The target, the biotin carboxyl carrier protein subunit of a Lachnospiraceae acetyl-CoA carboxylase: MKNYTITVNGKSYDVSVEEKGASASAPAAAPAPKAPAAPAGNQGSRKILCEAQGKVFKIAAGPGTKVKPGDPIVVLEVMKMETPVVAPVAGTVATIECKEGDPCDTGDLLATMNDD

The starting antibody Fv: VH: QVQLVQSGAEVKKPGASVKVSCKASGYDFTTYSLHWVRQAPGQGLEWMGTILTNSGYANYAQKFQGRVSMTRDTSTSTVYMELSSLRYEDTAVYYCARRLPVPLYDPDGPTNNGFAYWGQGTLVTVSS VL: QSVLTQPASVSGSPGQSITISCTGTSSDIGRLNSVSWYQQHPGKAPKLMIYEVSKRPSGVSSRFSGSKSGNTASLTISGLQAEDEADYYCFSSTANNVRVFGGGTKLTVL

The two are predicted to dock like this:
């Protein structure tokens, strides 16, 4: 038995902890493992950011891919709609910083690229 | 003012489940994800997972896969973290947290912000 | 999964400067500018002190500064004061979107 005094938000609690045995397993449906992301190389100078909360649906252009303005690099699922995150200028994708199934928040880095 | 207010302390038996709430206010709830972080007595901080508040999609740390479920209710601006099959080592303070806003039009700026807003913490005690 | 390594404890006298290190890999710290630092006093929630390696949020004293060299991030506290006595954690998102805290450093002000 281990005894602790834990203070949370200015209130103190005396807690006793005792280990009692093995836990039971509980199955849950987890997303299938994703293919490994391409190995990271050197980051490019232009950041490609997540602009709204979404789930990474797919990587549309991997490292080394030449892109034109408007070409998708990463496709997000935003409220069940596919939402491409596109190259703003011509260039080449340098790194991918996310993988399929990842949540992304506003401002998260999804990829980098180098401009032409 | 951004605020995250969590539900009160809980005492649970091994094998039970606990559901902790985190009510957000002071911002547009569906604009930012919420994260859960726990801290066992005398231990460091441990990231548990995140939930996208717009869709309800959640992603969990590998350690908690199969035991944790995160949900949200947009009508009350509240997220929930439920941890099942509780063990004694799950005794911890559980925090919800939100990141700083990010200036989207700064191509030279860093992109990841830290957790600027934290709930007050919820002590979950697992004892028999 | 990567672990960010911090010293278990550091100490300093009032008025001195101290530095807390946080070492990871190139995929944790080296090529990313995602490092943040948290101060935690006993019984309180963590407080964000530094984000994006070196930026201070509003309301954080300029005595706190952050930097990075190679795979090591550093938090520096100048003009050490008694209220700086706390636990300090680094945090980073890895290249595979795995989020990790350092083990924590107890700062004692003597």
């Amino acid at each position: 038995m281990k005894n602790y005094t834990i203070t949370v938000n200015g209130k103190s609690y005396d807690v006793s902890v005792e280990e009692k045995g093995a836990s039971a397993s509980a199955p849950a449906a987890a997303p299938a493992p994703k293919a490994p992301a391409a190995p990271a190389g050197n980051q490019g100078s232009r950041k490609i950011l997540c602009e709204a909360q979404g789930k990474v649906f797919k990587i549309a252009a991997g490292p080394g891919t030449k892109v034109k303005p408007g070409d998708p690099i990463v496709v997000l699922e935003v409220m069940k709609m596919e939402t491409p995150v596109v190259a703003p200028v011509a260039g080449t994708v340098a790194t991918i910083e996310c993988k399929e199934g990842d949540p992304c928040d506003t401002g998260d880095l999804l990829a980098t690229m180098n401009d032409d | 003012q951004v605020q995250l207010v969590q539900s009160g302390a809980e005492v649970k038996k091994p094998g039970a489940s606990v559901k902790v709430s985190c009510k957000a206010s002071g911002y547009d709830f569906t604009t930012y994800s919420l994260h859960w972080v726990r801290q066992a007595p005398g231990q460091g901080l441990e990231w548990m997972g995140t939930i996208l508040t717009n869709s309800g999609y959640a992603n969990y740390a590998q350690k908690f896969q199969g035991r944790v479920s995160m949900t949200r209710d947009t009508s009350t601006s509240t997220v929930y973290m439920e941890l099942s099959s509780l063990r004694y080592e799950d005794t911890a303070v559980y925090y919800c947290a939100r990141r700083l806003p990010v200036p989207l039009y700064d191509p030279d700026g860093p992109t990841n912000n830290g957790f600027a807003y934290w709930g007050q913490g919820t002590l979950v005690t697992v004892s028999s | 999964q990567s672990v960010l390594t911090q010293p278990a404890s550091v100490s300093g006298s009032p008025g001195q400067s101290i530095t807390i290190s946080c070492t990871g890999t190139s995929s944790d710290i080296g090529r990313l500018n995602s490092v943040s630092w948290y101060q935690q006093h006993p019984g309180k929630a963590p407080k964000l002190m530094i984000y994006e390696v070196s930026k201070r949020p509003s309301g954080v004293s300029s005595r706190f500064s952050g930097s990075k060299s190679g795979n090591t991030a550093s938090l520096t506290i100048s003009g050490l004061q008694a209220e700086d006595e706390a636990d300090y954690y680094c945090f980073s998102s890895t290249a595979n979107n795995v989020r990790v805290f350092g083990g924590g450093t107890k700062l004692t002000v003597l």

The site centred on target Gln53 and the stretch from Glu97 to Asp108, with Lys47 also in reach. Antibody residues are marked VH or VL, and numbering is sequential along each chain. All structures and binding outcomes here were computed, not measured.

The first mutant, VH p.Thr31Asn, showed no real change in predicted binding from the parent sequence. In CDR-H1, VH Thr31 had hydrogen-bonded through its backbone to target Gln53, which asparagine only grazed. That bond appeared dispensable, but the mutation was not kept.

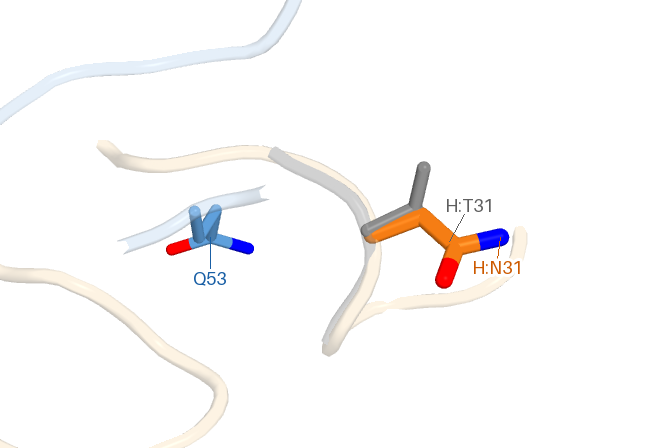
VH p.Thr31Asn beside target Gln53, with the old side chain gray, the new one orange and the target blue. Here and below, any dashes link polar atoms that lie close in one sampled model; the description keeps to bonds found in a majority of the models.

With VH p.Thr31Ile/p.Ser33Ala/p.Leu52Ser, the modelled complex seemed far more loosely bound, and the parent sequence stayed. VH Thr31 and Ser33 had bonded to target Gln53 and Asp105 respectively, while VH Leu52 in CDR-H2 covered target Gln53, Gly54 and Pro103. No reliable pose emerged. Losing leucine's nonpolar surface was a plausible cause, but was not tested alone.

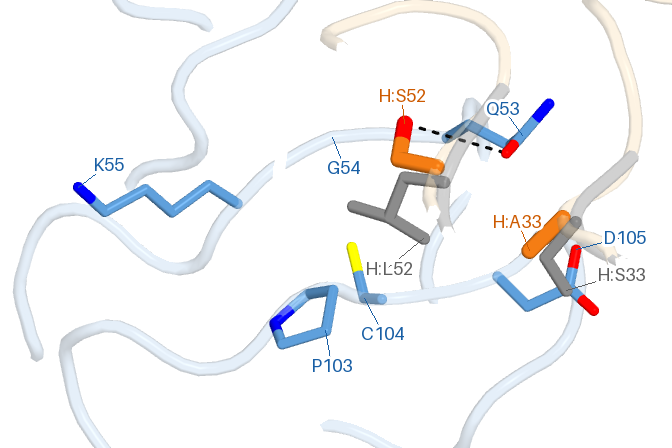
VH p.Ser33Ala/p.Leu52Ser with target Gln53, Gly54, Pro103 and Asp105.

For VH p.Thr30Glu, predicted binding was steady, and threonine was retained. Both residues at this CDR-H1 position bonded to target Gln53 through the backbone, which probably explained why the side chain mattered little.

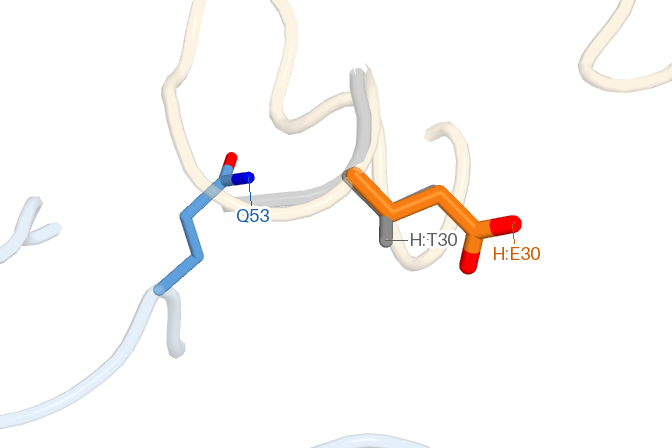
VH p.Thr30Glu near target Gln53.

The mutant VH p.Ser33Ala/p.Asn54Leu/p.Leu104Phe was a predicted improvement and became the parent sequence. VH Ala33 traded serine's hydroxyl bond to target Asp105 for packing, keeping the backbone bond. In CDR-H2, VH Leu54 lay against target Gln53 and Met79 as asparagine had, but bonded to Gln53 through its own backbone instead of a side chain. In CDR-H3, VH Phe104 preserved the contact with target Thr106, while VH Tyr32 gained packing against target Asp105 and Thr106. Leucine may have suited the greasy methionine better, though no single mutation could be credited.

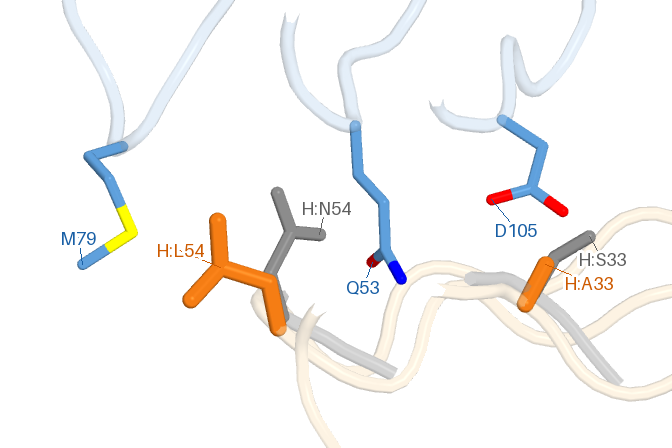
VH p.Ser33Ala/p.Asn54Leu with target Gln53, Met79 and Asp105.

With VH p.Gly109Pro, the modelled complex seemed more tightly bound, and the mutation was carried forward. Glycine had brushed target Lys47, and proline only brushed Lys47 and Leu49. However, neighbouring VH Asp108 gained a salt bridge to target Lys47, while VL Ala95 lost its packing against target Glu97. Proline restricts the backbone and may have steadied CDR-H3 for that charge pairing.

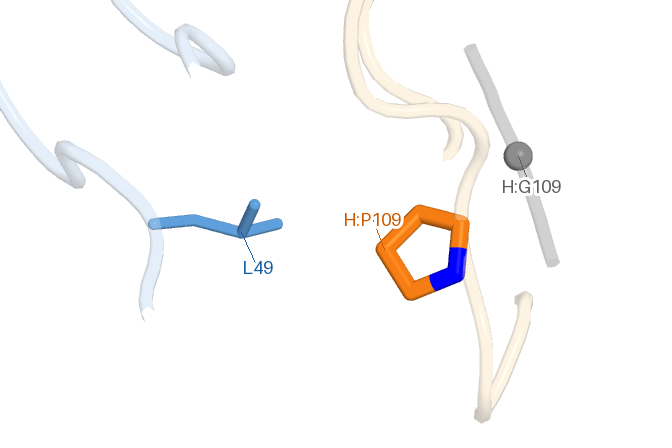
VH p.Gly109Pro beside target Leu49.

For VH p.Thr31Ile/p.Tyr32Gln with VL p.Asn97Arg, predicted binding was lower, and the mutant was dropped. VH Ile31 kept a backbone bond to target Thr106 but not Gln53, and VH Gln32 replaced aromatic packing against target Thr106 with a hydrogen bond. In CDR-L3, VL Arg97 engaged target Asp102 and Pro103, where asparagine had made little contact. Meanwhile, VH Leu52 lost target Gly54 and VH Tyr57 lost its bond to target Gly101. The new contacts apparently did not repay these losses.

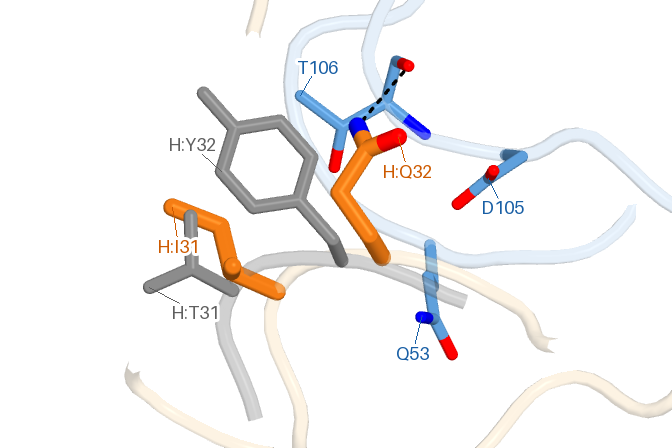
VH p.Thr31Ile/p.Tyr32Gln with target Gln53, Asp105 and Thr106.

The mutant combining VH p.Ala33His/p.Thr111Leu with VL p.Arg99His was a large predicted regression and was discarded. VH Ala33 had sat against target Asp105, VH Thr111 against target Lys47, Leu49 and Leu109, and VL Arg99 loosely by target Pro103 and Asp108. Histidine may have been too bulky for alanine's place, but without a dependable structure the cause stayed uncertain.

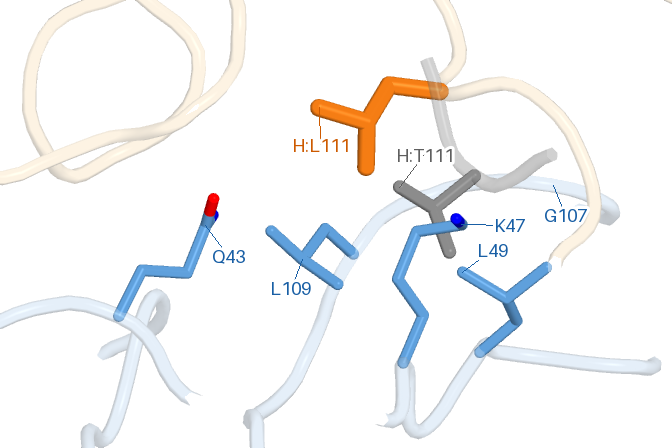
VH p.Thr111Leu among target Lys47, Leu49 and Leu109.

With VL p.Glu52Asp, the modelled complex seemed about as tightly bound, and glutamate stayed. The shorter CDR-L2 side chain gave up a salt bridge to target Lys47, the pose moved, and VH Thr111 lost its packing against target Leu49. This particular bridge therefore seemed to contribute little.

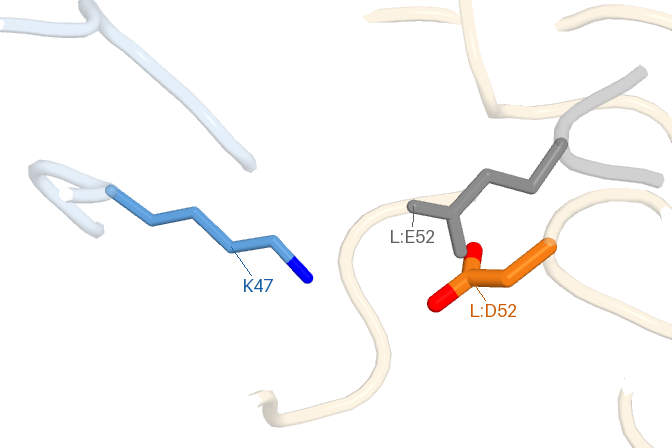
VL p.Glu52Asp near target Lys47.

For VH p.Thr111Ile, computed binding held level, leaving the parent sequence unchanged. Isoleucine, branched like threonine, maintained this CDR-H3 position's contacts with target Lys47 and Leu109, though not Leu49. The hydroxyl appeared unnecessary, and extra hydrophobicity brought no evident benefit.

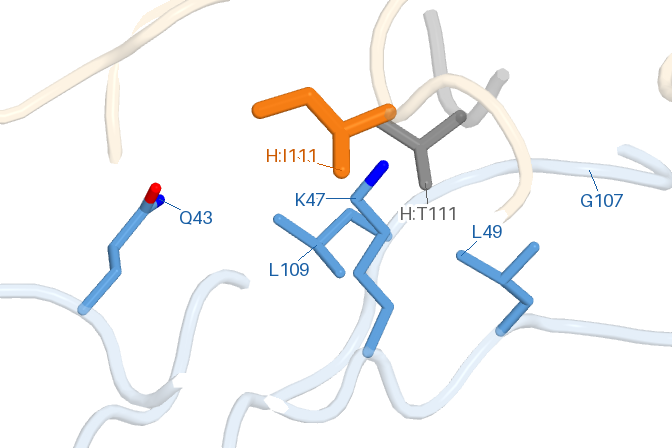
VH p.Thr111Ile among target Lys47, Leu49 and Leu109.

The mutant combining VH p.Leu52Asn/p.Asn59Glu with VL p.Ala95Tyr fell far behind the parent sequence in predicted binding and was set aside. VH Asn52 held target Gln53 but released Gly54 and Pro103, although VH Glu59 still met that proline. In a shifted pose, VL Tyr95 reached target Ala38 and Pro39 instead of skimming the Glu97 to Asp108 stretch, and VH Leu54 lost target Gln53. Again a polar replacement for VH Leu52 accompanied a large loss, which was suggestive but not proof.

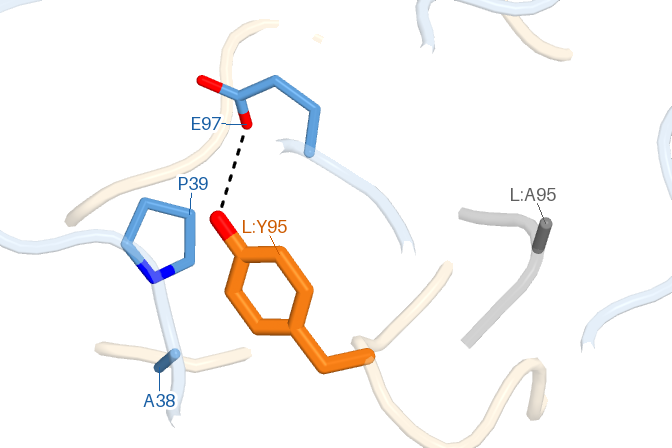
VL p.Ala95Tyr with target Ala38, Pro39 and Glu97.

With VL p.Arg99Ser, the modelled complex seemed more loosely bound, so arginine remained. It had only lightly touched target Pro103 and Asp108, but serine made no lasting contact, and VH Thr31 lost its bond to target Gln53. A long, positive CDR-L3 side chain may have complemented this acidic patch even without close contact.

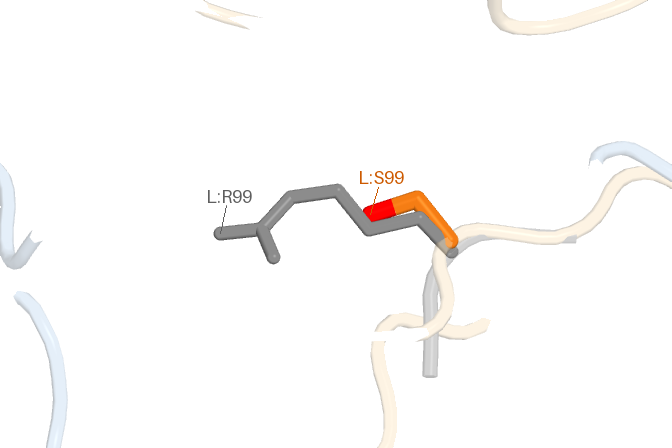
VL p.Arg99Ser, with no target residue near enough to draw.

For VH p.Asn59Gly, predicted binding was higher, and glycine entered the parent sequence. Asparagine had rested on target Pro103, whereas glycine scarcely reached it, and the pose changed. The contacts did not explain the gain; removing a CDR-H2 side chain perhaps let the partners settle differently.

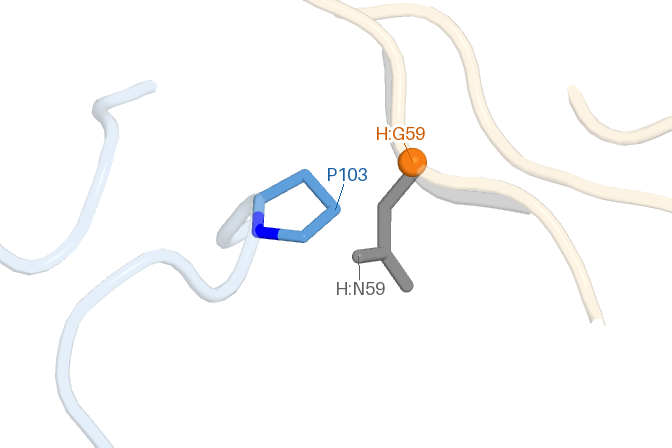
VH p.Asn59Gly beside target Pro103.

The mutant VL p.Leu32Phe/p.Asn96Pro/p.Val98Tyr was a computed improvement on the parent sequence and replaced it. In CDR-L1, VL Phe32 turned glancing contacts with target Gln43 and Glu97 into packing. In CDR-L3, VL Pro96 nestled against target Cys98, Asp102, Cys104 and Asp108, where asparagine had hardly engaged. VL Tyr98 lay along target Pro33 to Pro36, whereas valine had lacked a stable partner; aromatic rings often pair well with prolines. As the pose shifted, VH His35 gained a hydrogen bond to target Asp105. Broader packing probably helped, but the mutations were not separated.

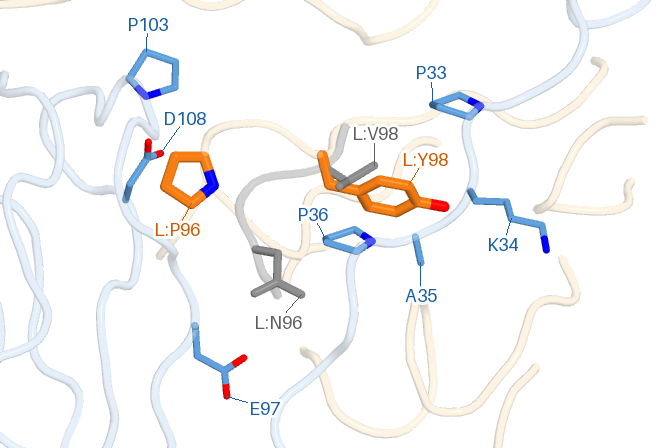
VL p.Asn96Pro/p.Val98Tyr with target Pro33 to Pro36, Glu97, Pro103 and Asp108.

With VH p.Tyr32His/p.Tyr57Phe/p.Phe104Asn, the modelled complex seemed less tightly bound, and the mutant was not adopted. VH His32 lost tyrosine's hold on target Gln53 and Thr106. VH Phe57 still met target Lys55 and Pro103 but lacked the hydroxyl that had bonded to the Gly101 backbone. VH Asn104 abandoned phenylalanine's contacts with target Leu49, Glu51 and Thr106. These losses seemingly outweighed new polar contacts, including a salt bridge from VH Arg99 to target Asp105.

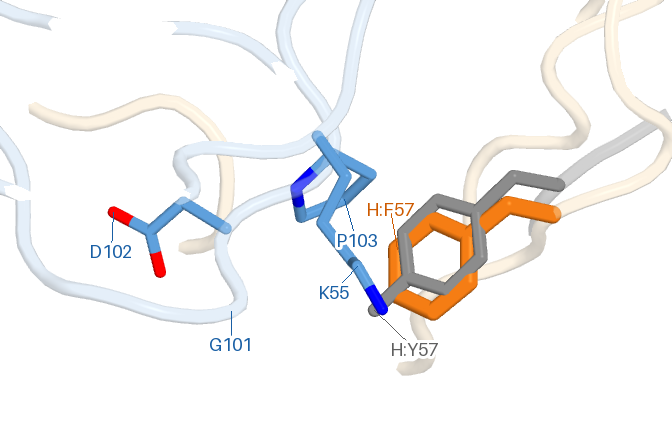
VH p.Tyr57Phe with target Lys55, Gly101, Asp102 and Pro103.

The best design carried VH p.Ser33Ala/p.Asn54Leu/p.Asn59Gly/p.Leu104Phe/p.Gly109Pro and VL p.Leu32Phe/p.Asn96Pro/p.Val98Tyr. It had a confidently modelled interface and far better predicted binding than the start.

Its sequence: VH: QVQLVQSGAEVKKPGASVKVSCKASGYDFTTYALHWVRQAPGQGLEWMGTILTLSGYAGYAQKFQGRVSMTRDTSTSTVYMELSSLRYEDTAVYYCARRLPVPFYDPDPPTNNGFAYWGQGTLVTVSS VL: QSVLTQPASVSGSPGQSITISCTGTSSDIGRFNSVSWYQQHPGKAPKLMIYEVSKRPSGVSSRFSGSKSGNTASLTISGLQAEDEADYYCFSSTAPNYRVFGGGTKLTVL

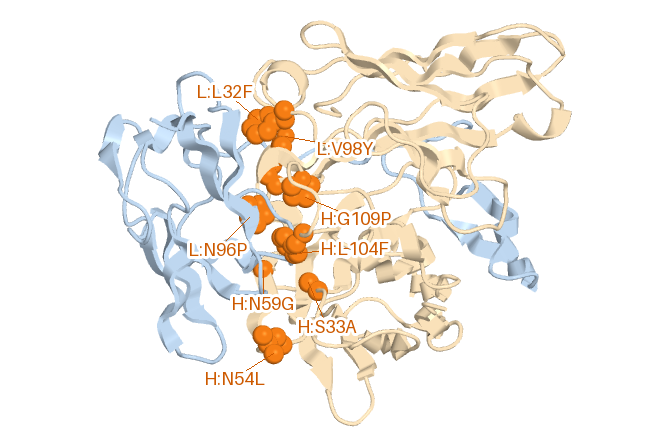
The whole final complex, with the target pale blue, the antibody pale orange and the mutated side chains as orange spheres.

For this target, the predictions favored close packing around a set of backbone hydrogen bonds from CDR-H1 and CDR-H2 to target Gln53, Asp105 and Thr106. That meant a small residue at VH 33, leucines at VH 52 and 54, tyrosines at VH 32 and 57, aromatics at VH 104, VL 32 and VL 98, and proline at VL 96, all inferred from combined mutations. Single mutations gave firmer support to glycine at VH 59, proline at VH 109 and arginine at VL 99, near target Asp108. The lone changes tried at VH 30, 31 and 111 and VL 52 made little difference. The predictions disfavored removing VL Arg99, along with combinations that made VH 52 polar, put histidine at VH 33 or exchanged aromatic packing for smaller polar side chains.